Engineer: The target is a TRAM domain-containing protein from Actinomycetota, possibly just one domain of it: MGGASMIGLMGRVTGTVGPGLVGEVIVRVRGGAEHFLAHPVDGTGRIEPGTVVTVVEYMPPRTVYVTAAYGR

The starting design is an 86-residue minibinder: SEKELLRIAKRAKNFLKNDKADFSKDFVKLVDKAVEENLTSEEFEKEWLKFLEKYPDPKITKTPTFKQIVIFFQQIYEAIVDIENQ

Backbone model:
């Protein structure tokens, strides 16, 4: 039930995110930073550890879909 | 580059130009503020968090338009960071 407010929160990749991979991100949520399993949104390539990302979709309890800017 | 920031901002506003939802109009105002006031990435993120607090309803946040707004936010954020790193 918690986590409906995950959309739009920023995080940092701690385990490589990419197609066919299950990555890891840290996202700052109420009361502190929490770890989530992370998948890229469609069309996103590999996102290396240290990269700042934003949560686009949340699949409770601990999985997010993230984007990094690559349209520059 | 400032040109890339302006390009992304224009694309976001064009995407939302016919959208009458309050959250879409508020995001356009946020984009305008970021450009007109030369917000730092920290300031832009603070304003973004305020925007998110205003629109917590899943009926809004799960819409395709809101998803695209989140993507525009990230693109603008990184464009600002790139300017800061010049």
């Amino acid at each position: 039930m918690g986590g409906a407010s995950m959309i739009g929160l920023m995080g940092r990749v701690t385990g490589t995110v990419g197609p066919g991979l299950v990555g890891e991100v840290i996202v700052r949520v109420r009361g502190g930073a929490e770890h989530f399993l992370a998948h890229p949104v469609d069309g996103t390539g590999r996102i290396e550890p240290g990269t700042v990302v934003t949560v686009v979709e949340y699949m409770p309890p601990r999985t997010v879909y993230v984007t990094a800017a690559y349209g520059r | 580059s400032e040109k890339e920031l302006l390009r992304i901002a224009k694309r976001a506003k064009n995407f939302l130009k016919n959208d009458k939802a309050d959250f879409s109009k508020d995001f356009v105002k946020l984009v305008d503020k970021a450009v007109e006031e030369n917000l730092t990435s920290e300031e832009f993120e603070k304003e973004w968090l305020k925007f998110l607090e205003k629109y917590p309803d899943p009926k809004i946040t799960k819409t395709p338009t809101f998803k695209q707004i989140v993507i525009f936010f990230q693109q603008i954020y990184e464009a600002i960071v790139d300017i800061e790193n010049q």

Where do they meet?

Analyst: Mostly on the target's strands, at Gly8, Met10 and the stretch from Val52 to Glu57, with loop residues such as Ile7, Ala68 and Ala69 alongside. The binder's helix 5 lies across this largely nonpolar surface, supported by helices 3 and 4. All structures and binding changes here come from prediction, with nothing measured in the lab.

Engineer: Take the starting design as the reference, replaced whenever a mutant beats it. What does F73H do?

Analyst: This mutant is expected to be a weaker binder. In helix 5, histidine meets the target's Met10 and Thr54 just as phenylalanine does. It is more polar, but the contacts alone don't explain the loss.

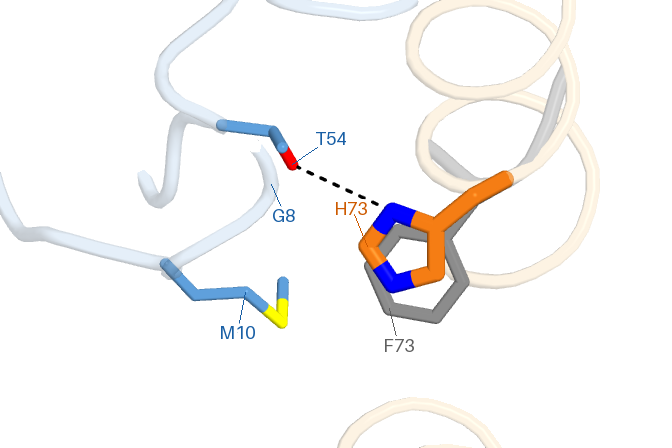
F73H near the target's Gly8, Met10 and Thr54, with the old side chain gray, the new one orange and target residues blue. The close-ups each come from a single predicted structure, whose polar contacts are dashed; only those that persist from model to model count as bonds in the text.

Engineer: What about R11N, in helix 1?

Analyst: Predicted binding is about the same. Neither arginine nor asparagine keeps a steady contact with the target. Elsewhere, binder Ile71 reaches target Thr67 and binder Gln74 leaves target Ala69. The reference stays.

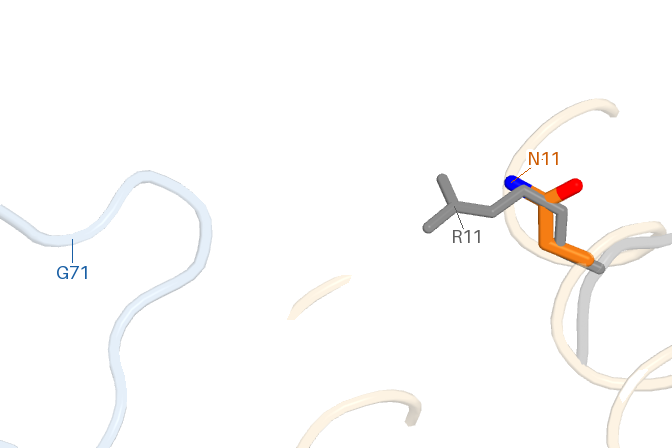
R11N, shown with the target's Gly71.

Engineer: And F66Y, Y77K and D82N together?

Analyst: That is expected to be a much weaker binder. All three lie in helix 5. Position 66 still touches target Ile7, position 77 still touches target Met10, and position 82 remains unengaged. A new hydroxyl and a new charge beside nonpolar side chains could be costly, but no single substitution can be blamed.

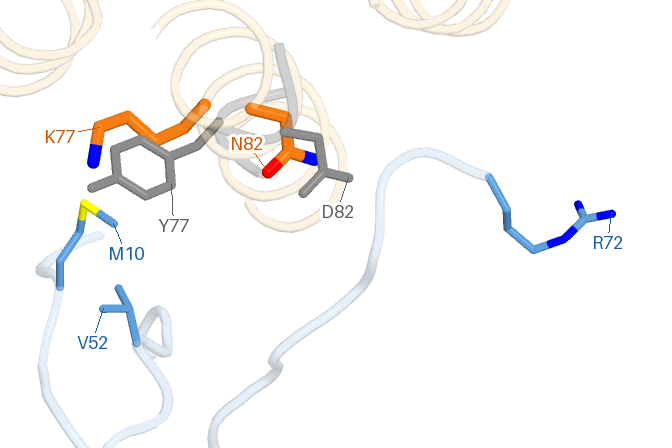
Y77K and D82N with the target's Met10, Val52 and Arg72.

Engineer: How does the combination of E4L, K67D and F73I fare?

Analyst: It is expected to be a far weaker binder, and no reliable bound arrangement emerges. In the reference, binder Glu4 touches target Arg72, binder Phe73 rests on target Met10 and Thr54, and binder Lys67 forms a salt bridge with target Glu57. Aspartate would put like charges together there, a plausible problem, though the other substitutions may contribute.

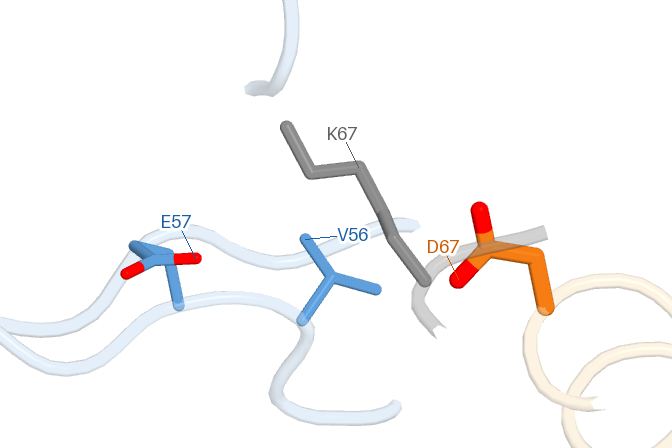
K67D with the target's Val56 and Glu57.

Engineer: What happens with Q74L?

Analyst: The mutant is expected to be a stronger binder. Gln74, in helix 5, hydrogen bonds to the target's Thr54 and the backbone of Val52. Leucine gives up those bonds and nestles among the target's Val52, Val53, Thr54, Ala68 and Ala69. Binder Gln75 gains a hydrogen bond to the backbone of target Ala69, while some contacts with target Gly8, Val56 and Glu57 drop away. Burying a hydrocarbon in this mostly nonpolar patch probably pays better than burying an amide, which must first shed its water. This becomes the reference.

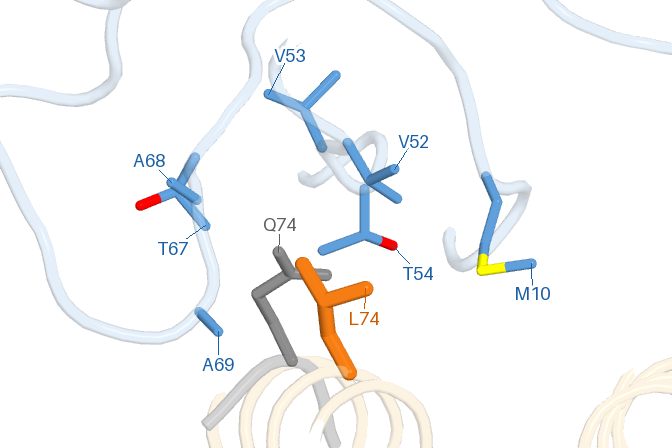
Q74L among the target's Met10, Val52, Val53, Thr54, Thr67, Ala68 and Ala69.

Engineer: And E78M, one helical turn along?

Analyst: It too is expected to be a stronger binder. Glutamate touches only target Ala69, whereas methionine also reaches target Val52, although binder Gln75 loses touch with target Tyr70. A flexible, uncharged side chain seems to extend the nonpolar cluster around binder Leu74. The reference now carries Q74L and E78M.

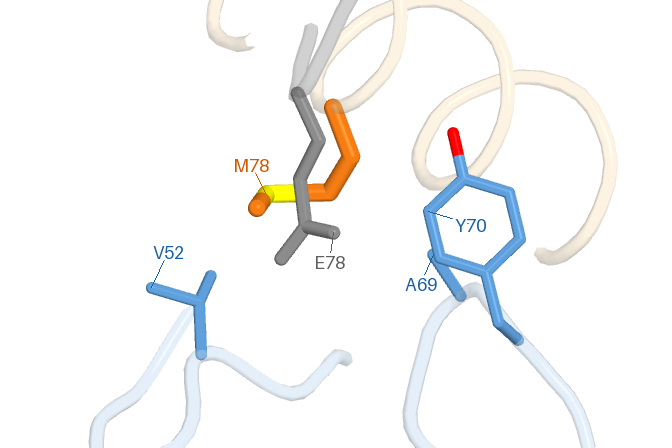
E78M with the target's Val52, Ala69 and Tyr70.

Engineer: What comes of E45Q, L49F and L74Q?

Analyst: They give what is expected to be a weaker binder. In helix 3, Gln45 still touches target Met10 but lacks glutamate's salt bridge to target Arg28, while Phe49 sits more fully against target Leu9 than leucine does. Gln74 recovers its hydrogen bonds, and binder Gln75 loses its bond to target Ala69. The result fits the earlier preference for leucine at 74, though the missing salt bridge may also count.

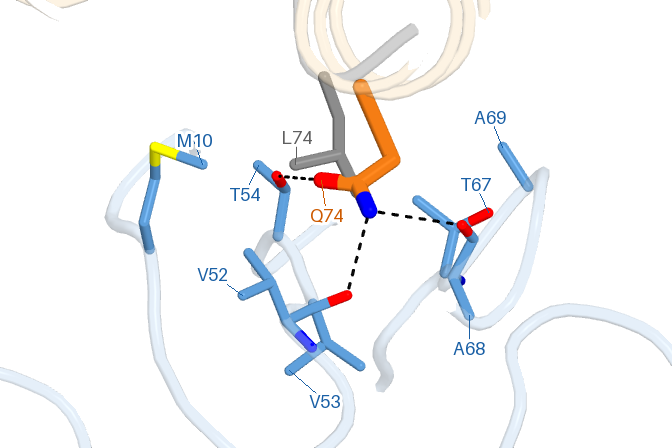
L74Q among the target's Met10, Val52, Val53, Thr54, Thr67, Ala68 and Ala69.

Engineer: What does T61F do in helix 4?

Analyst: This is expected to be a much weaker binder, with no dependable placement on the target. Threonine rests against target Ile7 in the reference. A bulky, wholly nonpolar ring may be hard to accommodate there, but without a trustworthy complex the cause stays uncertain.

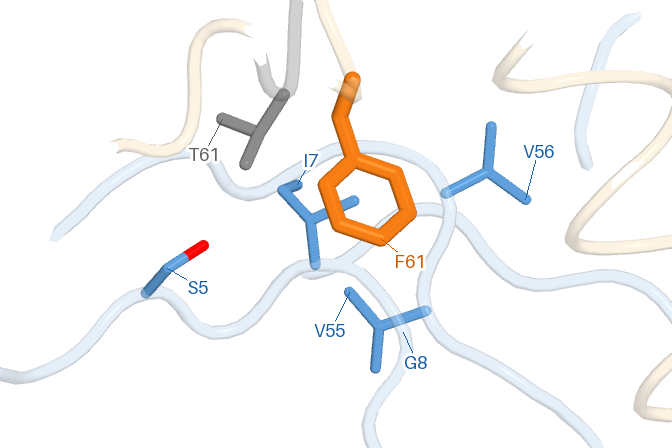
T61F laid onto the earlier design's pose, with the target's Ser5, Ile7, Gly8, Val55 and Val56.

Engineer: How about E45Q with K67R and M78F?

Analyst: That combination is expected to be a far weaker binder. Gln45 loses the salt bridge to target Arg28. Arg67 stays against target Val56 but, despite its positive charge, does not pair with target Glu57. Phe78 keeps methionine's partners, target Val52 and Ala69. The lost charge pairs are a likely cause, though the ring's effect can't be separated out.

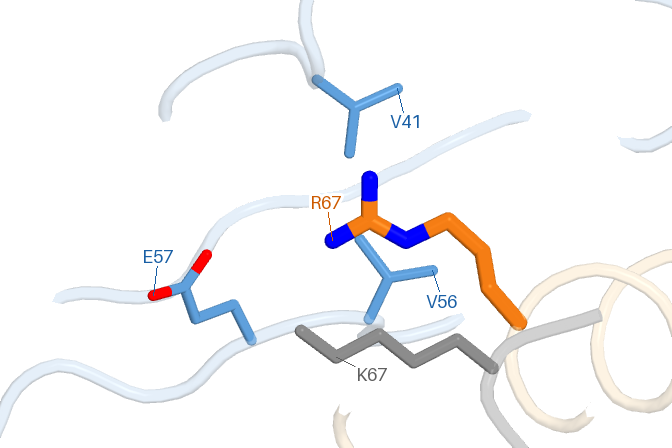
K67R with the target's Val41, Val56 and Glu57.

Engineer: And P56D, T61H and D82E?

Analyst: Together they make what is expected to be a stronger binder. Asp56, in a binder loop, only grazes target Ser5, as proline does. His61 keeps threonine's contact with target Ile7, and position 82 still has no steady partner. Binder Trp48 regains close contact with target Gly8. These modest differences don't identify which substitution helps, but they show that position 61 can hold a smaller, polar ring. All three join the reference.

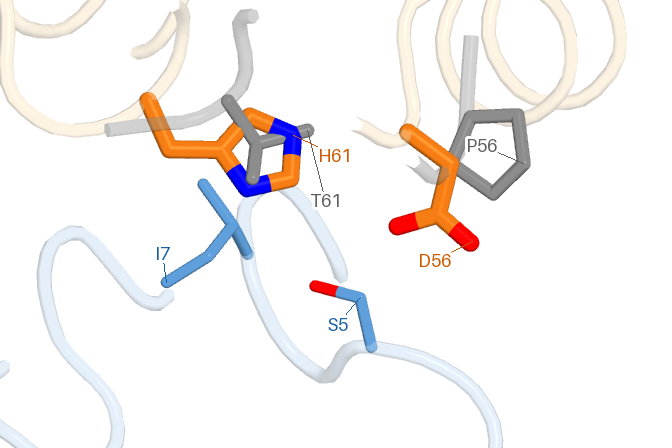
T61H and P56D with the target's Ser5 and Ile7.

Engineer: What does K67L do on that background?

Analyst: It is expected to be a weaker binder. Leucine preserves the contact with target Val56 but cannot form the salt bridge to target Glu57. Binder Trp48 also loosens from target Gly8, and binder Met78 from target Ala69. Lysine probably suits this spot because its hydrocarbon stem covers the valine while its charged tip reaches the glutamate.

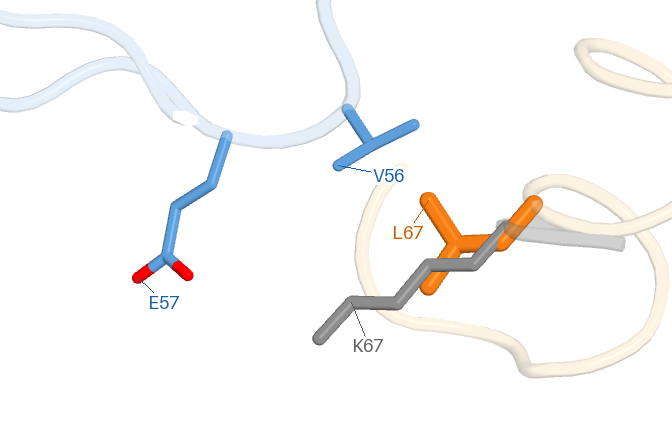
K67L with the target's Val56 and Glu57.

Engineer: What about L74F?

Analyst: The mutant is expected to be a weaker binder. Phenylalanine keeps leucine's current partners on the target, Met10, Val53, Thr54, Ala68 and Ala69, and adds Val52. However, binder Val70 leaves target Thr54, and binder Ile71 leaves target Thr67. The larger ring may prop the neighboring turn of helix 5 away from the surface.

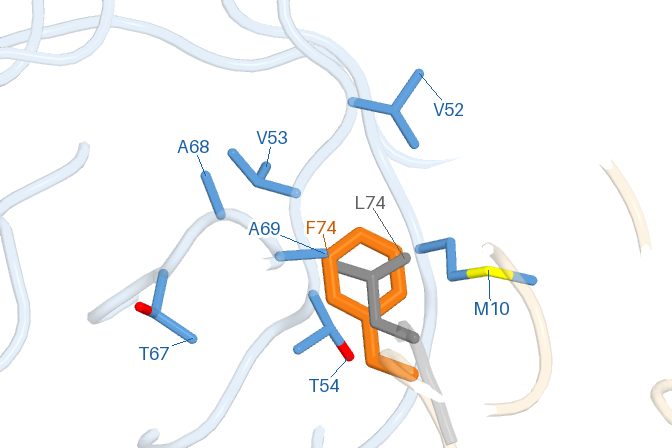
L74F among the target's Met10, Val52, Val53, Thr54, Thr67, Ala68 and Ala69.

Engineer: And W48E, in helix 3?

Analyst: This one is expected to be a weaker binder. Tryptophan lies over target Gly8 and hydrogen bonds to its backbone, whereas glutamate merely brushes target Gly8 and Met10. Binder Glu45 and Phe73 also lose hold of that methionine. Glycine leaves the backbone exposed, which likely suits a flat ring with a hydrogen bond donor, and glutamate offers neither.

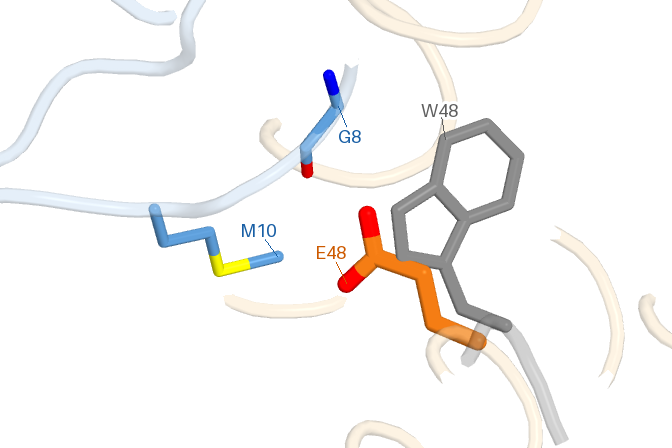
W48E with the target's Gly8 and Met10.

Engineer: What is the outcome for L52N, K67M and Q68E?

Analyst: The result is expected to be a much weaker binder. Leu52, in helix 3, covers target Gly8, but asparagine only skims target residues Ile7 to Leu9. Met67 keeps target Val56 without the salt bridge to Glu57, and position 68 has no steady contact before or after. The binder shifts, and its Val70, Ile71 and Met78 lose contacts. Less nonpolar cover and the missing charge pair may both contribute.

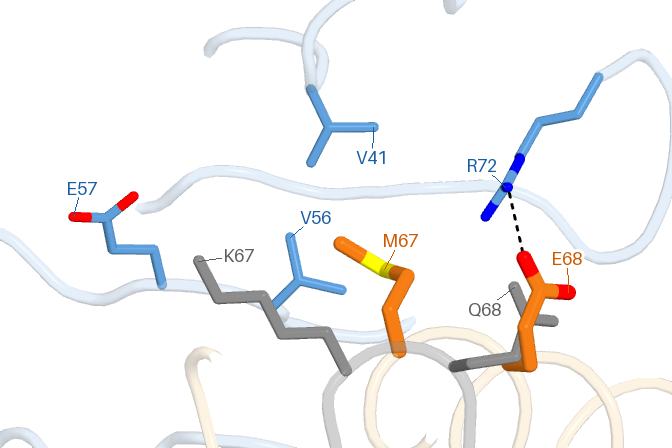
K67M and Q68E with the target's Val41, Val56, Glu57 and Arg72.

Engineer: How does F73N compare?

Analyst: It is expected to be about as strong a binder as the reference, which stays. Phenylalanine leans on target Met10, while asparagine hardly reaches Met10 or Gly8. The ring therefore seems dispensable here. Histidine's predicted cost arises in the starting design, so the surrounding residues may matter.

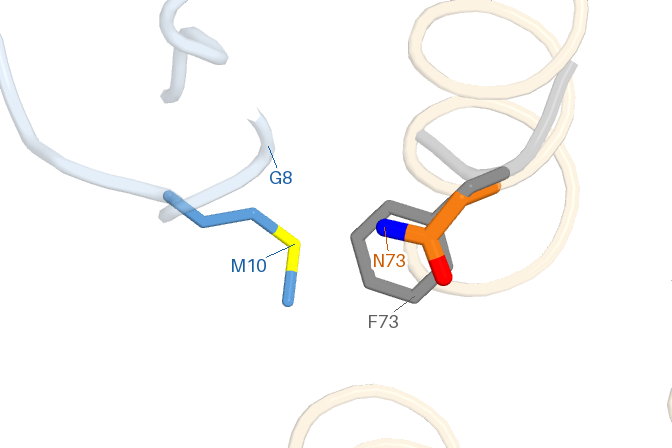
F73N with the target's Gly8 and Met10.

Engineer: And I71V, in helix 5?

Analyst: Predicted binding is essentially unchanged. Isoleucine touches target Thr67, and valine, one carbon smaller, only just reaches it. That contact probably contributes little. The reference keeps isoleucine.

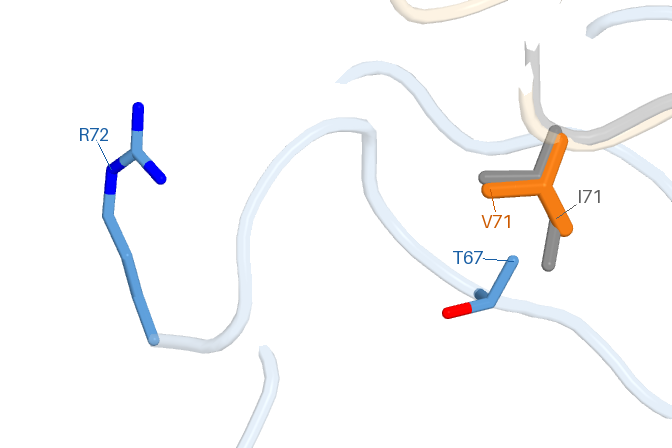
I71V with the target's Thr67 and Arg72.

Engineer: What about its neighbor, with V70A?

Analyst: That is expected to be a weaker binder. Valine fits against target Gly8 and Thr54, and alanine scarcely reaches either. Binder Lys67 slips off target Val56 and binder Met78 off target Val52, though binder Gln75 gains contact with target Tyr70. Valine's branches probably fill the space that the glycine leaves open, helping to seat the helix.

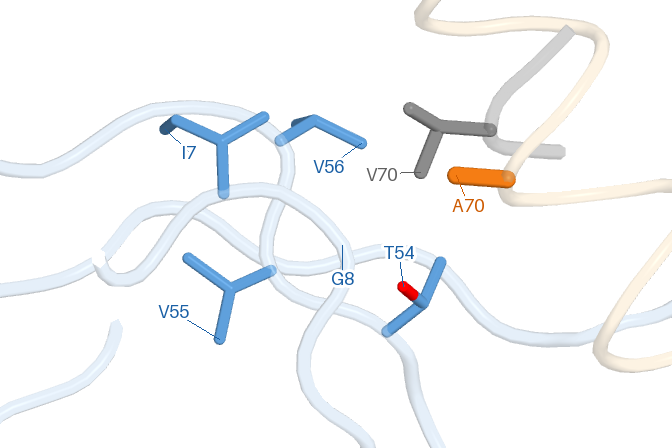
V70A with the target's Ile7, Gly8, Thr54, Val55 and Val56.

Engineer: What does T65I do?

Analyst: It is expected to be neither a stronger nor a weaker binder. Neither side chain at this helix 5 position has a lasting target contact, so the added nonpolar surface apparently has nothing on the target to cover. The reference stays.

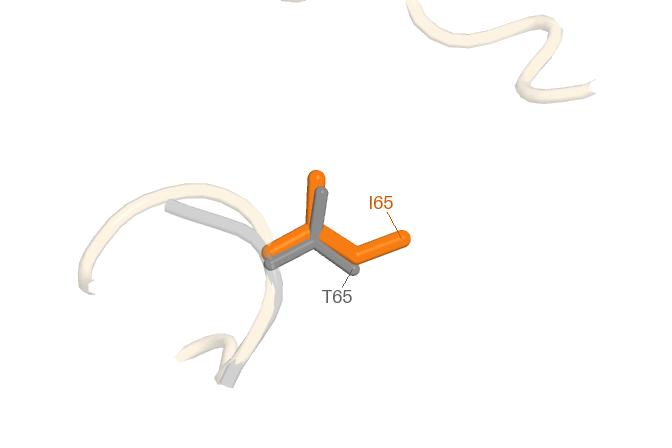
T65I, with no target residue close enough to be drawn.

Engineer: And L52M, L74I and Y77W together?

Analyst: This mutant is expected to be a weaker binder. Position 52 moves from target Gly8 to Ile7. Ile74 and Trp77 keep their predecessors' partners, and each adds target Val52. Binder Met78 gains target Tyr70, but binder Val70 trades target Gly8 and Thr54 for Val56, and binder Ile71 leaves target Thr67. As with L74F, new contacts seem to come at the expense of how helix 5 sits, although no substitution is isolated.

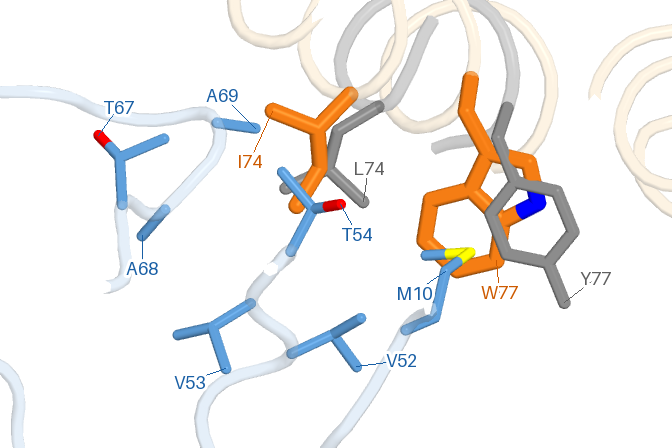
L74I and Y77W with the target's Met10, Val52, Val53, Thr54, Thr67, Ala68 and Ala69.

Engineer: Which design comes out best overall?

Analyst: The one carrying P56D, T61H, Q74L, E78M and D82E. It is expected to be a far stronger binder than the starting design, and its interface is predicted with confidence.

Its sequence is: SEKELLRIAKRAKNFLKNDKADFSKDFVKLVDKAVEENLTSEEFEKEWLKFLEKYDDPKIHKTPTFKQIVIFFLQIYMAIVEIENQ

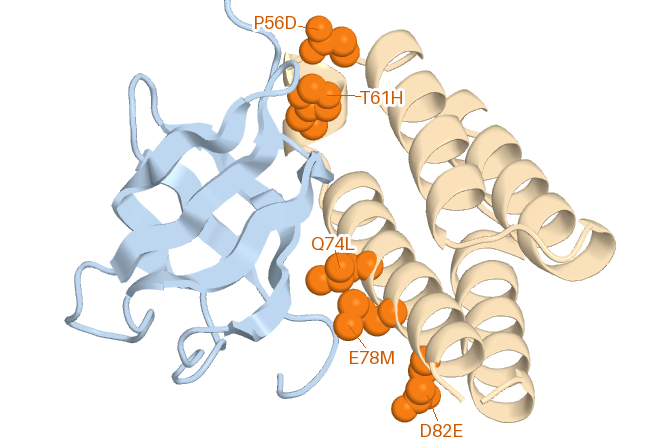
The whole final complex, with the target pale blue, the binder pale orange and side chains that differ from the start as orange spheres.

Engineer: So what does this target want from a binder?

Analyst: The predictions favor well-fitted nonpolar side chains over the target's strands. Leucine at binder position 74 suits the patch around target Val53, Thr54 and Ala68, and methionine at 78 extends the cover over target Val52 and Ala69. Target Gly8 is well served by binder Trp48, with its backbone hydrogen bond, and binder Val70. Binder Lys67 supplies the positive partner for target Glu57.

Binder Leu52, Phe66, Tyr77 and Glu45 also line the interface, but their support comes only from combined substitutions, as does the case for histidine at 61. Binder positions 11, 65 and 71 tolerate the changes tried, and 73 accepts asparagine in the improved design.

The predictions argue against phenylalanine at 61 or 74, glutamate at 48, shrinking Val70, and breaking the salt bridge at 67. They favor side chains that fill the available space while leaving their neighbors seated on the target.